The chemical problem at this site is to cover a largely nonpolar patch, spread over helices and strands, while accommodating the charged side chains around it. The target is a YbaB/EbfC DNA-binding family protein from Rhodococcus, and the binder is a 65-residue minibinder.

Target sequence: MDTAETTITTATARNRSGTVSVRTTEQGLPVDLHIDQSELRYGAAQLAEQIVSLCRRATLEAAALHREELAGRGMPEGLLNRLGLPTHDDVQRARRDDARTAGSPSATGW

Starting binder: QKFSKKELEEVAKIVIKKYEKEIIEAFIPEGEEEEEEEEEMMEAMARIMRENSKAWTKLFKKLLQ

Computed backbone of the complex, before any changes:
């Protein structure tokens, strides 16, 4: 494992219509943002919530990709678990939850 | 069309504030009282908040161009 370049894993999430997208690192640092102006018609708070939701999804996806990169370099699964990196199943579960309820477990007050 | 600067700044403020709350919650240990580490924890939180805020501010400013 001697060809590793220090590259930061990123992933992009977008809403259904493609009018908002966010790209983040596996640690949640945003690196790209796209917003169609039509999204402002629903107010700043709703747009901000969409952006934050997309950030969480992009971060989870990037972290899962990062987990796969480390596993491919031979890092044992026990260490990957201790680092808190999500699995592919974690990402798929989060996507199903978003599609069914449109919210996180704590979003019932909205 | 171009975004209103005022509206986009409001969105950015809300996004940054939600991330600040998330960062603070991640740094507060439950049931632990380690006062000697408080200064380093506060500095680490401030650094992360500044980096996150800078990243969001840069991205929102790009949308205005």
């Amino acid at each position: 494992m001697d060809t590793a370049e220090t590259t930061i894993t990123t992933a992009t999430a977008r809403n259904r219509s493609g009018t908002v997208s966010v790209r983040t690192t596996e640690q949640g640092l945003p690196v790209d943002l796209h917003i169609d102006q039509s999204e402002l018609r629903y107010g700043a708070a709703q747009l901000a919530e969409q952006i934050v939701s997309l950030c969480r999804r992009a971060t989870l996806e990037a972290a899962a990709l990062h987990r796969e990169e480390l596993a491919g370099r031979g890092m044992p699964e026990g260490l990957l678990n201790r680092l808190g990196l999500p699995t592919h199943d974690d990402v798929q579960r989060a996507r199903r939850d978003d599609a069914r309820t449109a919210g996180s477990p704590s979003a019932t007050g909205w | 069309q171009k975004f209103s600067k005022k509206e986009l700044e409001e969105v950015a403020k809300i996004v940054i504030k939600k991330y600040e709350k998330e960062i603070i919650e991640a740094f507060i240990p439950e049931g632990e009282e380690e006062e000697e580490e408080e200064e380093e924890m506060m500095e680490a939180m401030a650094r992360i908040m500044r980096e996150n805020s800078k990243a969001w501010t840069k991205l929102f400013k790009k949308l205005l161009q």

All structures here are computer models, and every binding effect is predicted from them, not measured. Each round edits the parent, meaning the best design so far.

## Round 1

In this binder, E51->D + A55->F + F60->I sharply reduces predicted binding. In the parent, binder A55 sits against target L29 and P30, F60 meets target L33 and I51, and E51 grazes target L29. The variant has no reliable placement. Crowding by phenylalanine at 55 is plausible, but the edits cannot be separated.

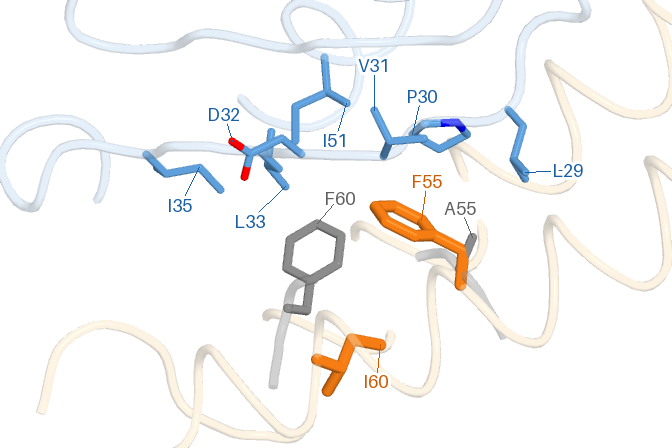
A55->F and F60->I near target L29, P30, L33 and I51, with old side chains gray, new ones orange and target residues blue. The close-ups each come from a single predicted structure, whose polar contacts are dashed; a bond that most other predictions lack is treated as absent in the text.

## Round 2

The E7->R + E22->D variant looks like a better predicted binder than the parent. Binder E7 simply rests on target L40, while arginine also reaches A44 and hydrogen-bonds to the backbone of L40 and Y42. Binder D22 keeps the salt bridge to target R56, and Y19 gains a hydrogen bond to the target's G28 backbone. Arginine's long reach and donor groups probably help most. Both edits carry forward.

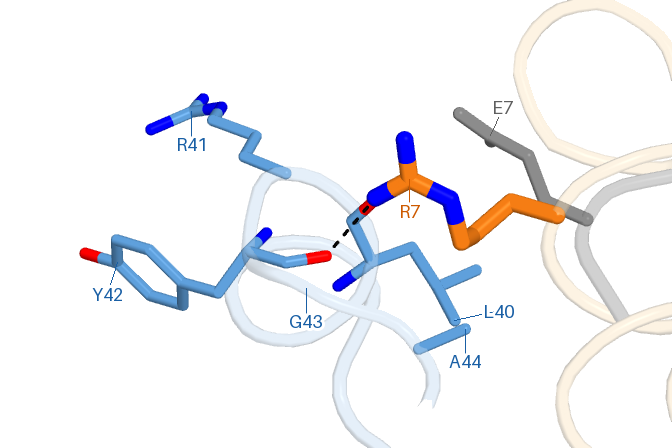
E7->R beside target L40 through A44.

## Round 3

In the D22->I + F60->L + L63->F variant, modelled recognition of the target is far poorer. Isoleucine cannot keep binder D22's salt bridge to target R56, and the other edits reshape helix 2 where it meets target L33 and I35. With no dependable complex to inspect, the cause stays open.

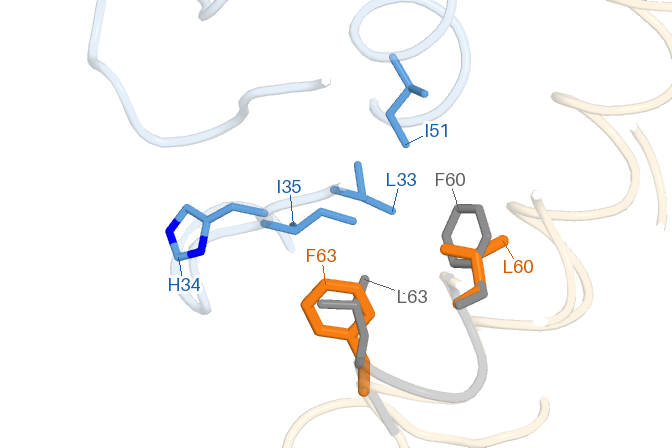
L63->F and F60->L near target L33, I35 and I51.

## Round 4

R7->E + K18->R + N52->Q reduces predicted binding. Binder position 7 loses its backbone hydrogen bonds, which glutamate cannot donate. Binder R18 retains lysine's salt bridge to target E49 but comes close to the like charge of target R56. These costs seem to outweigh a new hydrogen bond from binder Q52 to the target's G28 backbone.

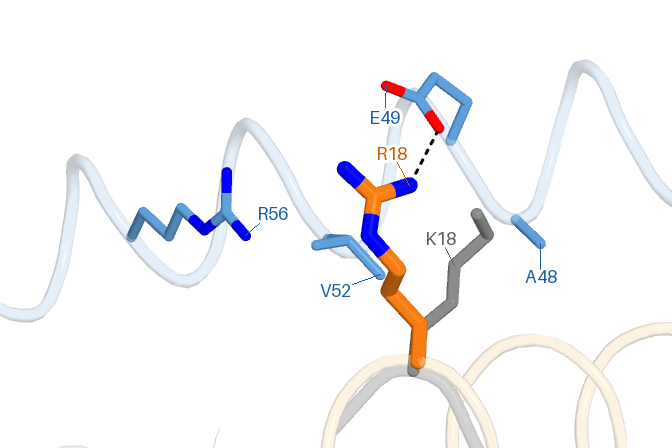
K18->R near target E49, V52 and R56.

## Round 5

The Y19->S + K21->R variant is predicted to bind better than the parent. Binder Y19 touches target G28 and C55 and hydrogen-bonds to the G28 backbone, and serine gives all that up. Binder position 21 has no lasting target contact either way. The contacts do not explain the gain, but both edits carry forward.

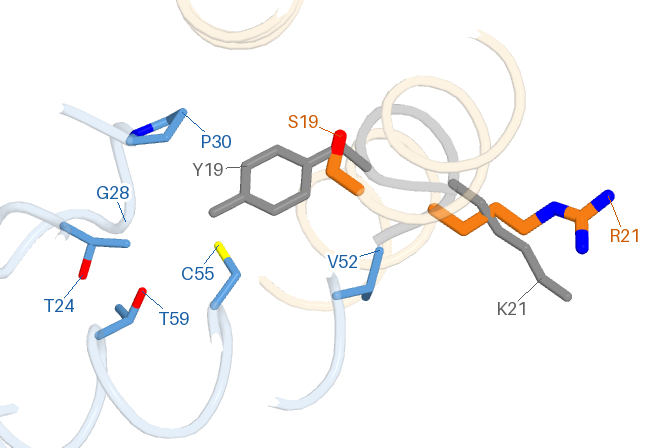
Y19->S and K21->R, with target G28, V52 and C55.

## Round 6

With V15->K + L59->M, predicted recognition is much poorer. Binder V15 nestles among target A48, I51 and V52, and L59 lies along the target from P30 to L33. The variant finds no convincing fit. Burying lysine's charge looks costly, though methionine may contribute too.

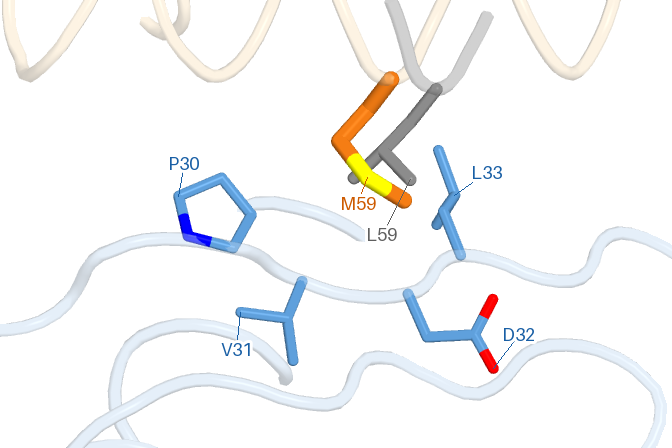
L59->M beside target P30 through L33.

## Round 7

L8->Q + A55->P greatly weakens modelled binding. Glutamine makes binder position 8 polar where it touches target L40. Proline removes a backbone hydrogen-bond donor from binder helix 2, opposite target L29 and P30, and may distort it. Either could explain why the complex becomes uncertain.

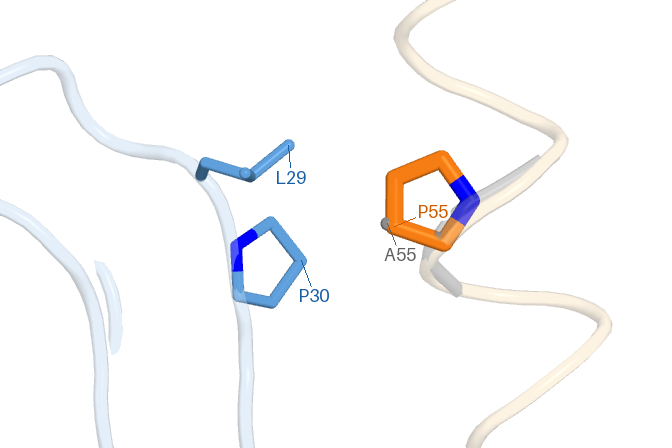
A55->P opposite target L29 and P30.

## Round 8

The R7->W + V11->Y variant looks much worse than the parent in the prediction. Binder W7 leans on target L40 but lacks arginine's backbone hydrogen bonds. Binder Y11 bonds to the target's Y42 backbone, yet loses valine's contact with A48, and binder I14 loses target A45. The rings may be too bulky for the helices to sit snugly.

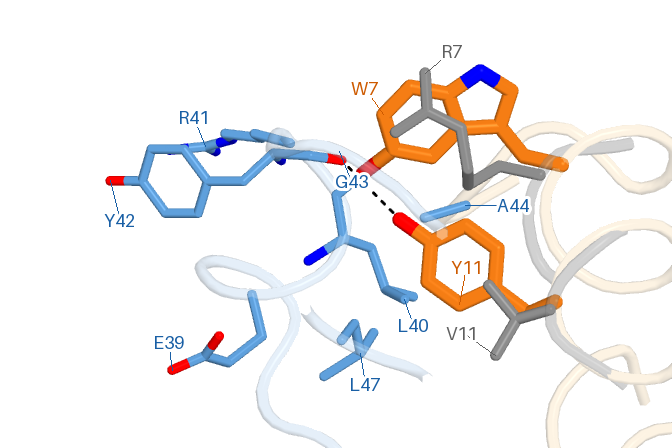
V11->Y and R7->W near target L40, Y42, A44 and L47.

## Round 9

In the F3->M + L8->I variant, predicted recognition is intact. Binder position 3 still touches target Q37 and L40, and position 8 still touches L40, so this edge appears to accept different nonpolar shapes. With no clear gain, the parent stays.

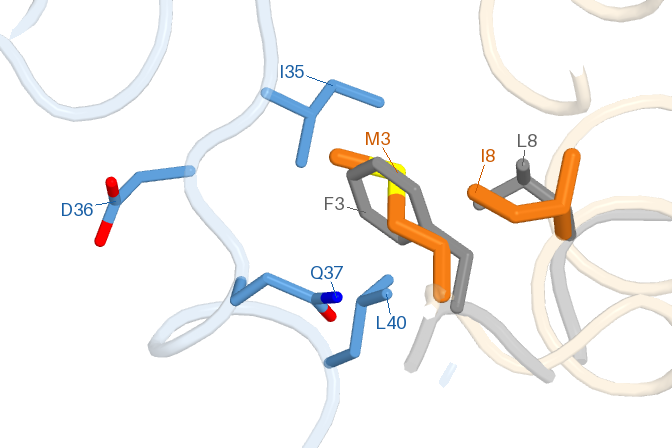
F3->M and L8->I near target Q37 and L40.

## Round 10

K13->R + E25->A + S53->T leaves predicted binding essentially unchanged. None of these binder positions engages the target consistently, before or after, which fits the result. The edits are not kept.

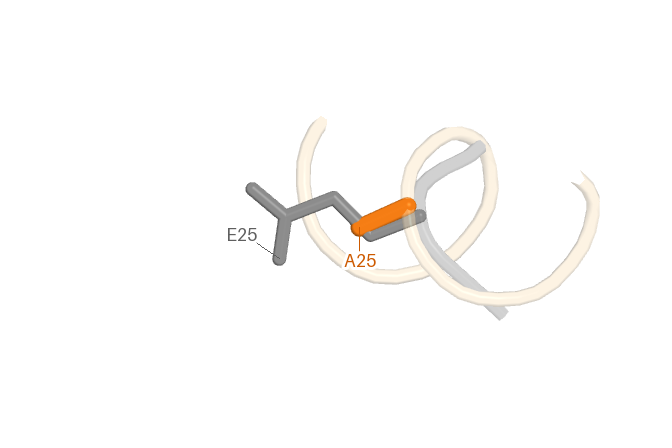
E25->A, with no target residue close enough to draw.

## Round 11

The Q1->A + S4->V + V15->F variant is modelled as a far worse binder than the parent. Binder Q1 and S4 only brush the target, whereas V15 is tucked against target A48, I51 and V52. An oversized ring there is the likeliest problem, although no trustworthy structure emerges to confirm it.

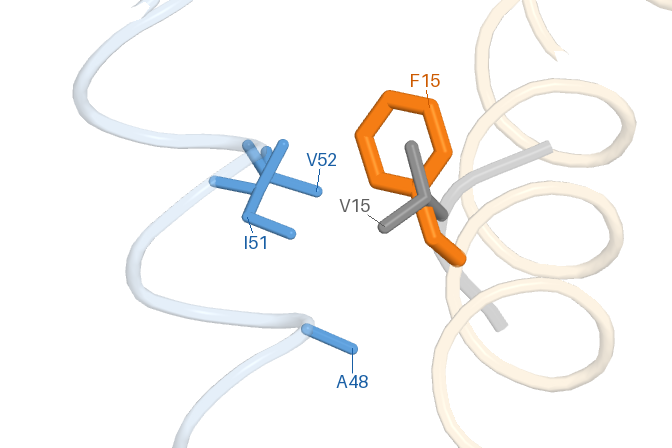
V15->F facing target A48, I51 and V52.

## Round 12

With E10->Q + L59->K, computed recognition is far poorer, and the binder's position is unresolved. Binder position 10, beside target A44, changes only modestly. Lysine at 59 seems more damaging, since it brings a charge to leucine's close fit along target P30 to L33.

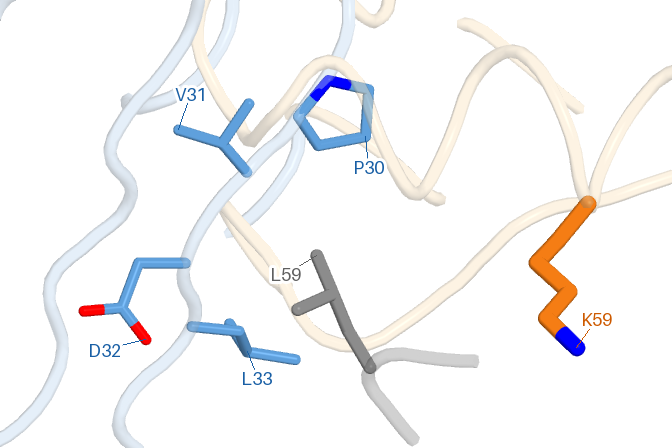
L59->K beside target P30 through L33, with the variant laid onto the parent's pose.

## Round 13

Q1->S + K2->P + E51->L boosts predicted binding. The binder's N-terminus lets go of target Q37, including the backbone hydrogen bond from K2. Binder L51 only skims target L29, as glutamate does. A less polar neighbor may suit L29, but the contacts offer no clear explanation. All three edits carry forward.

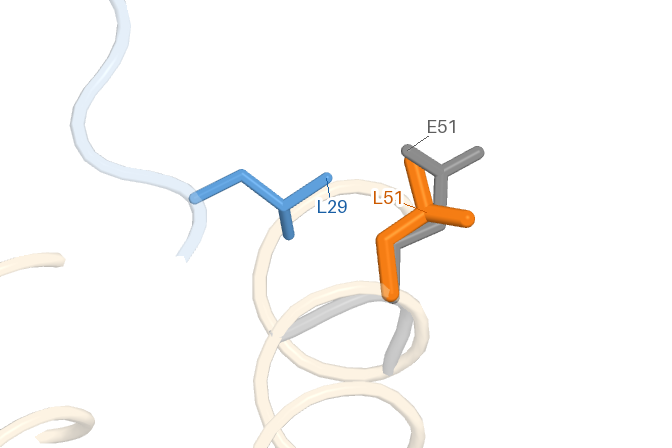
E51->L near target L29.

## Round 14

The F3->Y + S4->P variant looks neither better nor worse than the parent in the model. Binder position 3 stays marginal to target L40, while P4 settles more closely against it. A helix's first turn often tolerates proline, but no predicted benefit follows, so the parent stays.

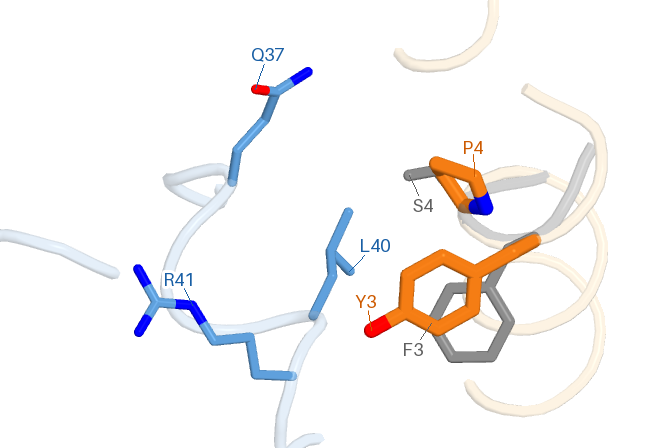
F3->Y and S4->P near target Q37, L40 and R41.

## Round 15

In the L8->E + V15->A variant, predicted recognition is much poorer, with no credible docking. Binder E8 would put a charge against target L40, and A15 would leave space beside target A48, I51 and V52. Both are plausible costs.

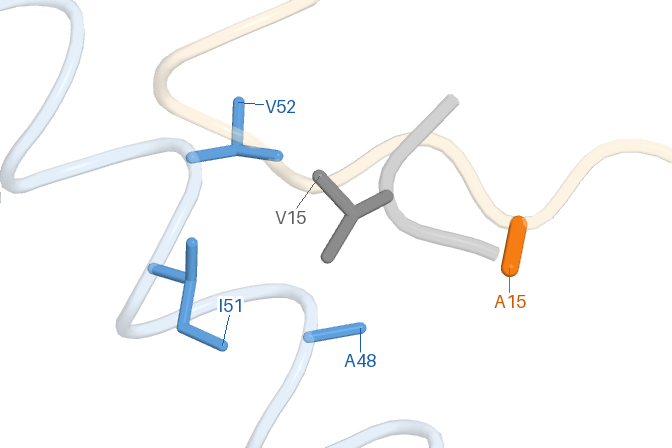
V15->A facing target A48, I51 and V52, with the variant laid onto the parent's pose.

## Round 16

E10->L + L63->V does not appreciably alter predicted binding. Binder L10 makes fuller contact with target A44, and V63 keeps leucine's partners, target L33 and I35. Elsewhere, binder R7 trades packing against target L40 for a hydrogen bond to the R41 backbone, and F60 reaches target I51. The shifts apparently balance, and the parent stays.

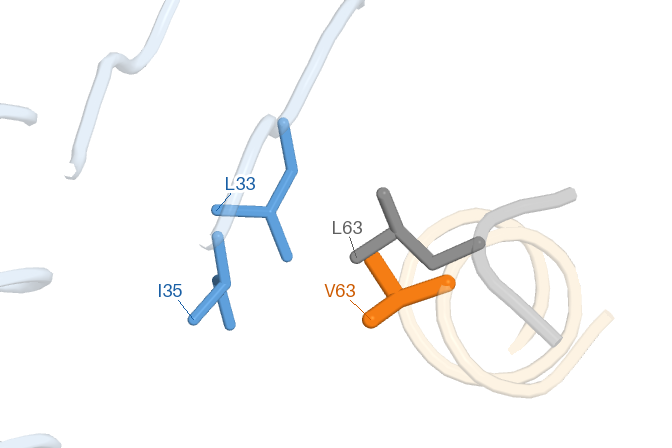
L63->V beside target L33 and I35.

## What this target wants

The best design comes from round 13 and carries Q1->S + K2->P + E7->R + Y19->S + K21->R + E22->D + E51->L. It has a confidently modelled interface and is predicted to bind far better than the start.

Final binder: SPFSKKRLEEVAKIVIKKSERDIIEAFIPEGEEEEEEEEEMMEAMARIMRLNSKAWTKLFKKLLQ

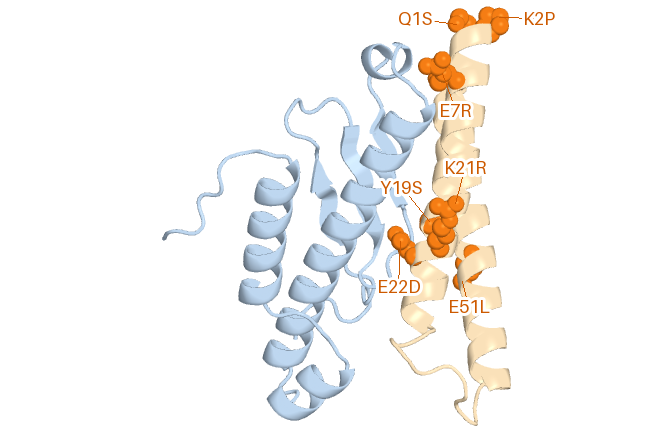
The final complex, with the target pale blue, the binder pale orange and side chains that differ from the start as orange spheres.

The predictions favor a closely fitted nonpolar core. On binder helix 1, V11, I14 and V15 cover the target helix from A44 to V52, while leucine or isoleucine at 8 meets target L40. On helix 2, small A55, aromatic W56 and F60, and aliphatic L59 and L63 cover the target's L29 to I35 stretch, with valine also tolerated at 63. Binder W56, never edited, reaches target I51 and C55 as well.

Around that core, the predictions favor binder R7 donating hydrogen bonds to the target backbone, K18 pairing with target E49, and an acid at 22 pairing with target R56.

They argue against replacing binder V15, A55, L59 or F60, putting polar groups at 8, or adding rings at 7 and 11. Every such variant is predicted to bind far worse, though each contains several edits, so the blame on any one position remains an inference.